# Fitting a helical minibinder to a bacterial ACT domain

The site on this bacterial ACT domain-containing protein mixes nonpolar side chains, charged groups and exposed backbone across its strands and neighbouring loops and helices. A partner must displace water from this surface while compensating the polar groups it covers. Here the partner is a helical minibinder of 69 residues.

Target sequence: MKLKQLSVFLENSPGRLYEATHALGEVGINLRSLSICDTAGFGVLRILVSDVVKARRVIMEKQLPARVDDVVAIEIDDTPGSLANSVLKLFLENRVNVDYMYALAGTGSSGKAVMVFRFSDNDQAIALLQKNGIKILDAESFGIHDNPGQI

Starting binder: MSPERKQYVERIEILIDSFPDENDRKLGKELLEKIKGHKNPLEIVKEMYKLFRQGKIKEAIEVQKRYAQ

This is the structural model for those sequences.
Amino acid sequence: MKLKQLSVFLENSPGRLYEATHALGEVGINLRSLSICDTAGFGVLRILVSDVVKARRVIMEKQLPARVDDVVAIEIDDTPGSLANSVLKLFLENRVNVDYMYALAGTGSSGKAVMVFRFSDNDQAIALLQKNGIKILDAESFGIHDNPGQI
Amino acid sequence: MSPERKQYVERIEILIDSFPDENDRKLGKELLEKIKGHKNPLEIVKEMYKLFRQGKIKEAIEVQKRYAQ
Repeated sequence: MKLKQLSVFLENSPGRLYEATHALGEVGINLRSLSICDTAGFGVLRILVSDVVKARRVIMEKQLPARVDDVVAIEIDDTPGSLANSVLKLFLENRVNVDYMYALAGTGSSGKAVMVFRFSDNDQAIALLQKNGIKILDAESFGIHDNPGQI
Repeated sequence: MSPERKQYVERIEILIDSFPDENDRKLGKELLEKIKGHKNPLEIVKEMYKLFRQGKIKEAIEVQKRYAQ
């Protein structure tokens, strides 16, 4: 189970984040989560949205480069060491390569935290997670319509 | 691959997918896989990022070729 994330290239210039979020708001696209990586003189906006296909179109019309990425969201115990012992150790032992990860506040069930990953091989990682009983969250958990435009 | 290289690769991926021409997208993806598959110096990855940011795919090919020698 993979989520669709919109990844937006933000140059380090004033107002780019405002442009992106304003454009999405104008067409009624809800942001379900937002994360910004800002290193090396530029940023990447990573967002989970209600309609990723429409969101990408709107963003690209504003001349902002954007890509739809597949990411994997998991639920972990919100206790000390749970990420390292239950997840990252498993990835290390099985040679699973993580491209990036980020936490989502306020999205897990009670006593749980949510982590989002992009793996070099998402299918490998999903199979490993399932084998080890780690809960993978689906689009319904975030109110996201995975390709409703098949209509 | 180092964290900094991974961040540049991510930016390159976004730029490539945003190219309007399908042949440019295909060529860019092929060049990116060559960069990811080699222990390229970070400076070469940064140079290719600058070229992809400008849409200069032909120049990016020449950079990759010089590195492979």

Every structure and every effect on binding described here comes from computation rather than experiment. Each candidate is made from, and compared with, the best design so far, called the parent sequence.

## 1. I14V + R53N

The I14V + R53N candidate is predicted to bind less strongly than the parent sequence. Ile14, on the binder's first helix, lies against target Ser7, Phe9, Val44 and Pro65 through Arg67, while Arg53, on its third helix, forms a salt bridge with target Glu11. Valine is a carbon shorter and asparagine is uncharged, so either change could be responsible. The candidate has no reliably modelled position on the target.

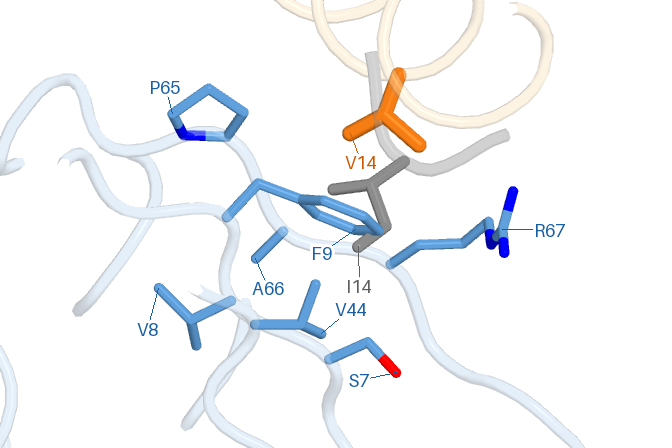
I14V, with the old side chain gray, the new one orange and target residues, including Phe9, Val44 and Pro65, blue. Here and below, any dashes link polar atoms that lie close in one sampled model; the discussion ignores those that don't recur across predictions.

## 2. K6M + I14L

For K6M + I14L, binding is expected to be weaker than that of the parent sequence. Lys6, on the binder's first helix, hydrogen-bonds to target Asn97 and the backbone of Val98, which a methionine side chain cannot reproduce. Leucine keeps the volume of binder Ile14 but moves its branch, perhaps spoiling the fit. The new arrangement is uncertain, and the two effects cannot be separated.

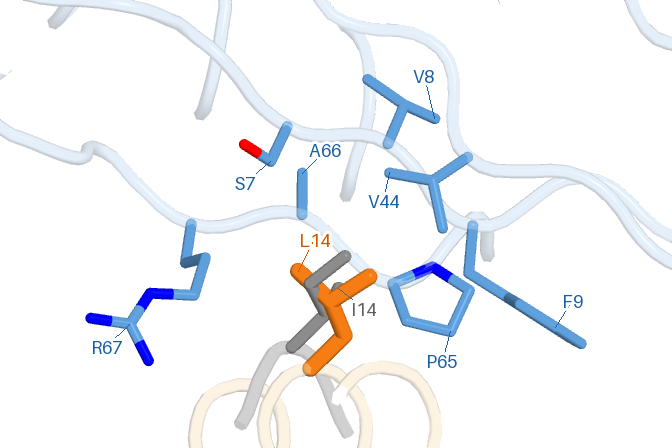
I14L beside target Phe9, Val44, Pro65 and Arg67.

## 3. L15K

There is reason to expect that L15K weakens binding. Leu15, on the binder's first helix, rests on target Phe9 and Pro65. No dependable model of the new complex emerges, but these nonpolar rings probably offer lysine too little in return for the water its charge would shed.

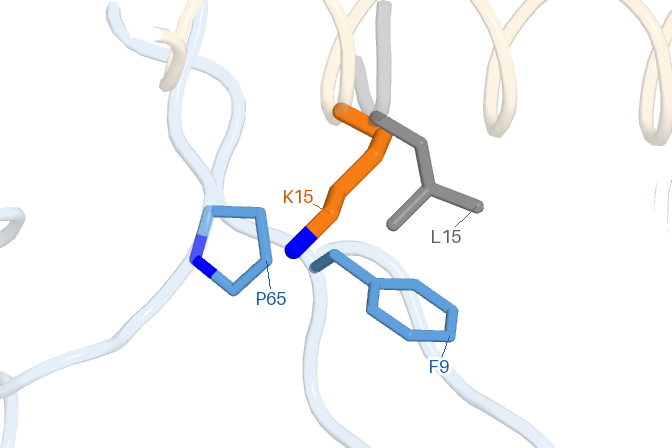
L15K, overlaid on the parent's pose, with target Phe9 and Pro65.

## 4. R11E

Between R11E and the parent sequence, the predicted advantage in binding goes to the candidate. On the binder's first helix, Arg11 lies across target Phe9, Phe42 and Val44 and hydrogen-bonds to the backbone of Cys37 and Phe42. Glutamate keeps only the packing against Phe9 and Val44, and binder Gln7 loses its hydrogen bond to target Thr39.

These losses do not explain a gain. Possibly arginine's bulky, positively charged tip costs more to accommodate than its bonds repay. R11E is carried forward.

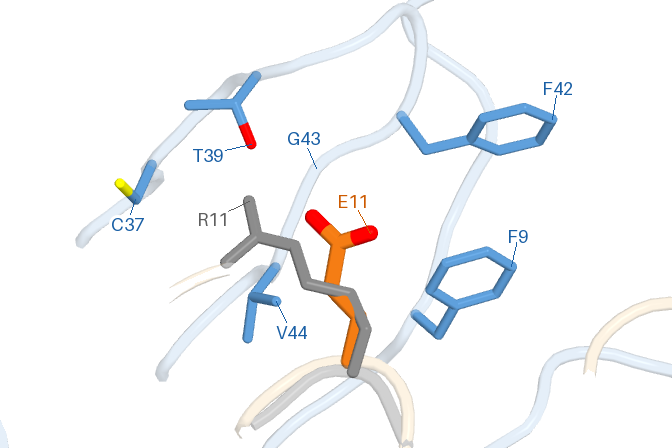
R11E among target Phe9, Cys37, Phe42 and Val44.

## 5. E11V

Introduced into the parent sequence, E11V produces a large gain in predicted binding. Binder Glu11 touches target Phe9 and Val44, whereas valine touches only Phe9, and the binder shifts its position. Binder Gln7 regains its bond to target Thr39, binder Glu13 pairs with target Arg67 and escapes the like charge of Asp69, and binder Ser18 meets target Met60.

Binder Glu10 gives up packing against target Val44 and Tyr100, but removing a charge from a nonpolar patch and improving the pairing nearby plausibly outweigh this. Val11 enters the parent sequence.

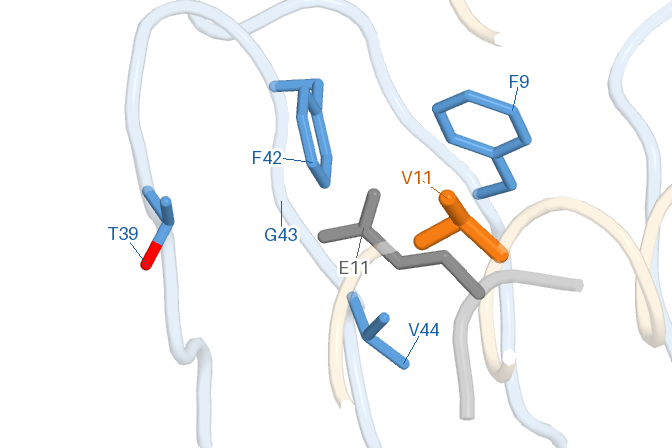
E11V with target Phe9, Phe42 and Val44.

## 6. F52E + G55A

Given F52E + G55A, predicted binding drops sharply. Phe52, on the binder's third helix, covers the target loop of Gln63, Leu64 and Pro65, whereas glutamate only grazes Pro65. In a binder loop, Gly55 brushes target Gln63, and alanine finds no lasting contact. Binder Ser18 also loses its hydrogen bond to the backbone of target Ala66. Replacing a ring with a charge is a likely cost, though restricting the flexible glycine position may contribute.

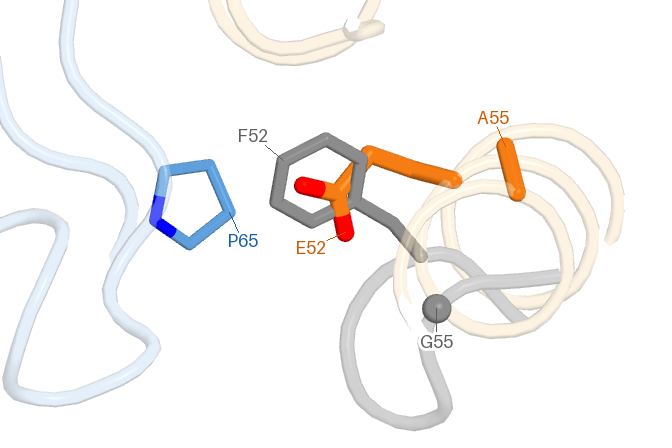
F52E + G55A near target Pro65, with the parent overlaid on the new pose.

## 7. F52G

The F52G candidate is modelled as binding less strongly than the parent sequence. Without a side chain, binder position 52 lets go of the target's Gln63 to Pro65 loop. Binder Ile14 also leaves target Phe9, and new packing elsewhere on the first helix does not appear to compensate. This single change suggests that the ring itself matters, although glycine can also loosen a helix.

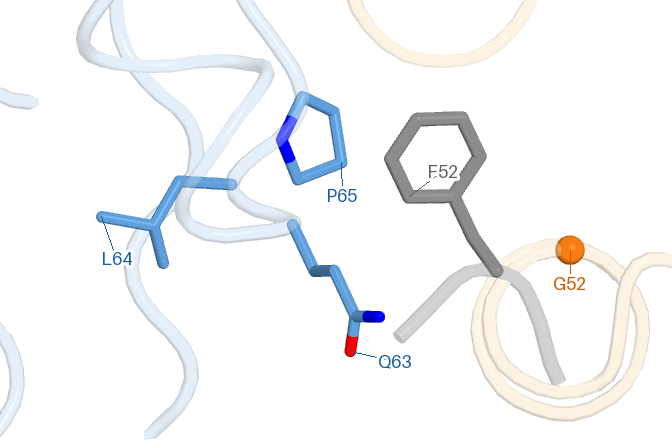
F52G opposite target Gln63, Leu64 and Pro65.

## 8. F52T

For F52T, the expectation is weaker binding than the parent's. Threonine makes no stable contact with the target loop that binder Phe52 covers, and binder Ile14 again parts from target Phe9. Glutamate, glycine and threonine all lack a broad nonpolar face, which is probably what this loop requires.

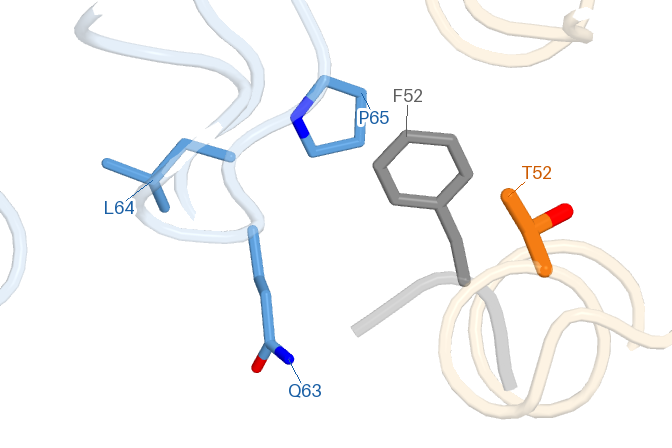
F52T opposite target Gln63, Leu64 and Pro65.

## 9. I14W + Y49F

I14W + Y49F can be expected to make binding much weaker. Tyr49, on the binder's third helix, contacts target Phe9, Glu11 and Pro65 and hydrogen-bonds to the Glu11 backbone. Phenylalanine lacks its hydroxyl, while tryptophan may be too large for the space binder Ile14 fills among target Phe9, Val44 and Pro65. The candidate cannot be placed with confidence, so both explanations remain conjecture.

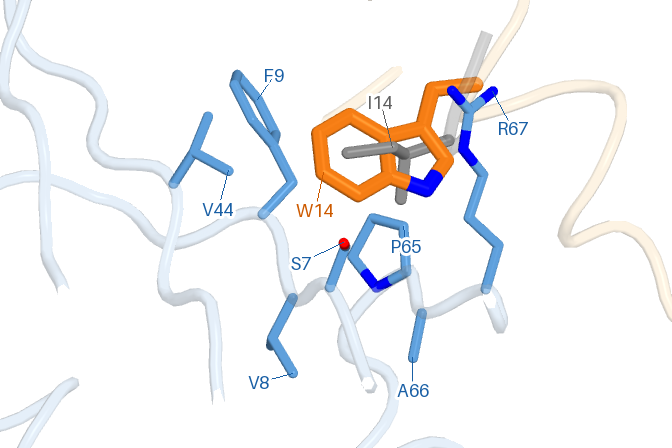
I14W beside target Phe9, Val44, Pro65 and Arg67.

## 10. V45M

When V45M is set against the parent sequence, computed binding favors the parent. Val45, on the binder's third helix, sits against target Phe9 and Phe42. Methionine, though longer, holds neither, and binder Tyr49 loses its bond to the backbone of target Glu11. A compact, branched side chain seems to suit these rings better than a flexible one.

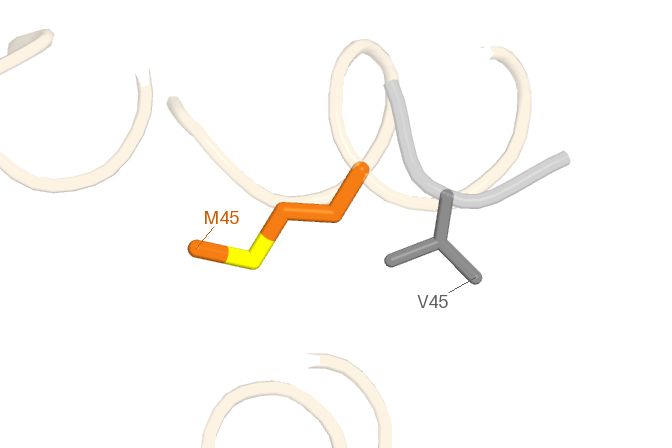
V45M, with the parent overlaid on the new pose and no target residue near enough to draw.

## 11. E13D + S18E

Placed in the parent sequence, E13D + S18E produces a large loss in predicted binding. On the binder's first helix, Glu13 forms a salt bridge with target Arg67. Binder Ser18 fits against target Met60 and Pro65 and hydrogen-bonds to the Ala66 backbone. Aspartate may fall short of the arginine, and glutamate may crowd the serine's niche, but there is no trustworthy structure to show either.

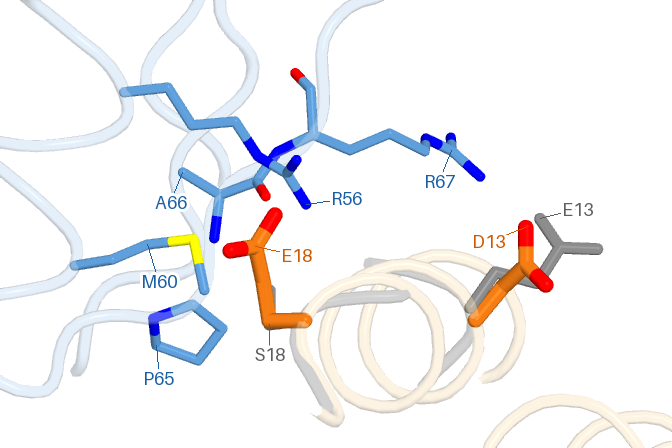
E13D + S18E, overlaid on the parent's pose, with target Met60, Pro65, Ala66 and Arg67.

## 12. L42I

Given L42I, modelled binding stays about level. Leu42, on the binder's third helix, touches target Ala40 and Phe42, and isoleucine retains the Phe42 contact. The position appears to tolerate altered branching, but the change is not kept.

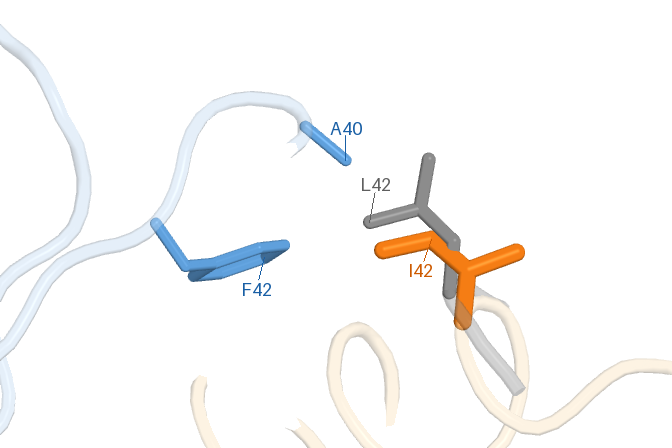
L42I with target Ala40 and Phe42.

## 13. R53S

The R53S candidate is predicted to bind less tightly than the parent sequence. In the current parent, binder Arg53 forms a salt bridge with target Glu19, hydrogen-bonds to the backbone of Lys62 and Gln63, and leans on Leu64. Serine keeps none of these interactions, which are apparently worth more than relief from the nearby positive charge of target Arg16.

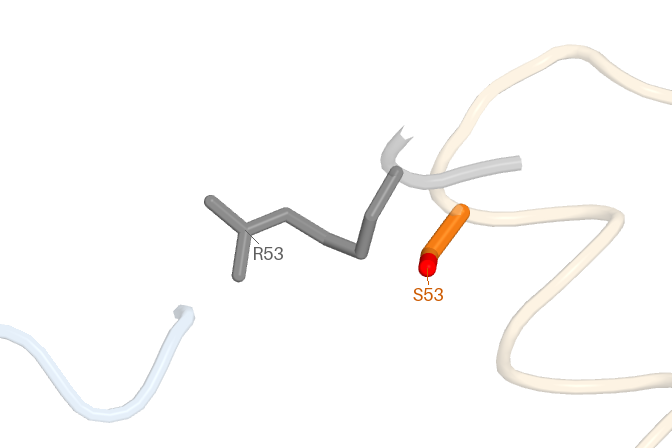
R53S, with the parent overlaid on the new pose and no target residue within drawing range.

## 14. V11Y + P41L

For V11Y + P41L, binding is expected to be stronger than that of the parent sequence. Where binder Val11 touches only target Phe9, tyrosine extends over Phe9, Phe42, Gly43 and Val44 and hydrogen-bonds to the backbone of Thr39 and Phe42. It thus combines packing and backbone bonding, much as the original arginine does, without a charge. Binder Asp17 meanwhile switches its salt bridge from target Arg67 to Arg56.

Position 41, on the binder's third helix, has no persistent target contact before or after, but replacing proline could affect that helix. Tyrosine offers the more visible explanation, yet neither change is tested alone. Both are carried forward.

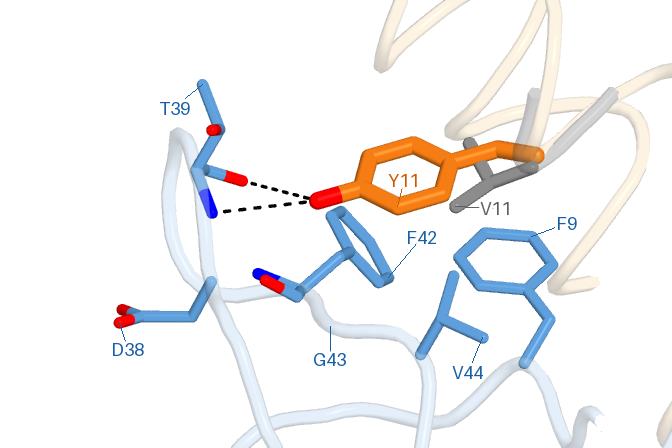
V11Y among target Phe9, Thr39, Phe42, Gly43 and Val44.

## 15. A60P

There is reason to expect that A60P makes binding neither appreciably stronger nor weaker. Position 60 lies on the binder's fourth helix, where neither residue engages the target. Proline often disturbs helices, but any disturbance here seems to matter little at the interface. The parent sequence keeps alanine.

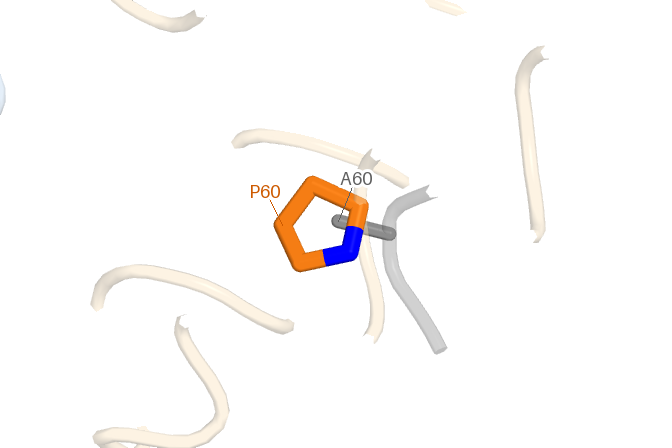
A60P, with no target residue close enough to show.

## 16. E10I + I14R

Between E10I + I14R and the parent sequence, the predicted advantage in binding lies heavily with the parent. On the binder's first helix, Glu10 touches target Val44 and pairs with Arg46, and isoleucine does neither. Arginine at binder position 14 still meets target Val44 and Arg67 but gives up Phe9, Pro65 and Ala66, and it brings positive charge close to Arg46 and Arg67. Lost pairing, lost packing and repulsion may all contribute.

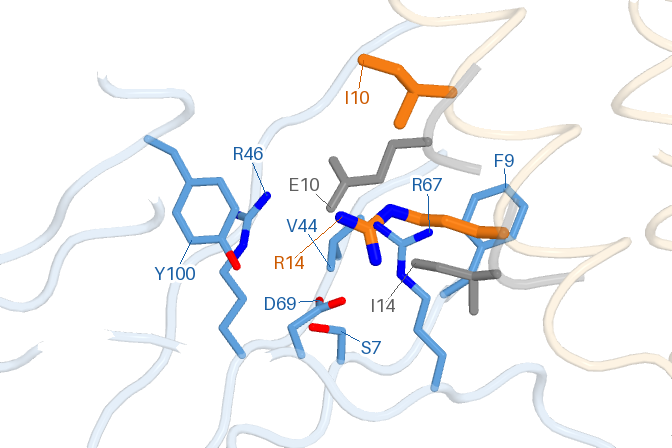
E10I + I14R with target Phe9, Val44, Arg46 and Arg67.

## What the target wants from a binder

The best design overall is candidate 14. It differs from the start by R11Y + P41L and is predicted to bind far more strongly, through a confidently modelled interface.

Final binder: MSPERKQYVEYIEILIDSFPDENDRKLGKELLEKIKGHKNLLEIVKEMYKLFRQGKIKEAIEVQKRYAQ

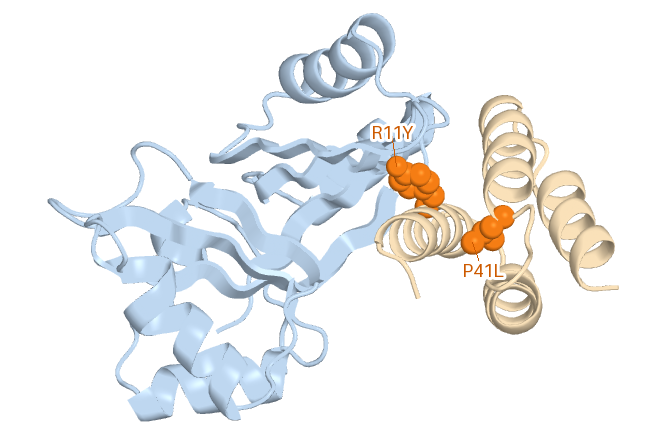
The final complex, with the target pale blue, the binder pale orange and the side chains that differ from the start as orange spheres.

The predictions favor an uncharged centre, supplied by the binder's first and third helices, over target Phe9, Phe42, Val44 and Pro65. At binder position 11, valine is preferred to either charged residue tried, and tyrosine does best, though only tested alongside Leu41. Single changes support nonpolar Leu15, compact Val45 and aromatic Phe52 in the binder. Its Ile14, small hydrogen-bonding Ser18 and hydroxyl-bearing Tyr49 also appear worth keeping, on the less direct evidence of paired changes.

Around that centre, the predictions favor complementary charges with sufficient reach: binder Arg53 for target Glu19 and, less certainly, binder Glu10 and Glu13 for target Arg46 and Arg67. Binder positions 42 and 60 tolerate the changes tried. The predictions argue against putting charge on the nonpolar patch, reshaping its closely fitted binder side chains, or removing the groups on binder residues 18, 49 and 53 that bond to the target's backbone.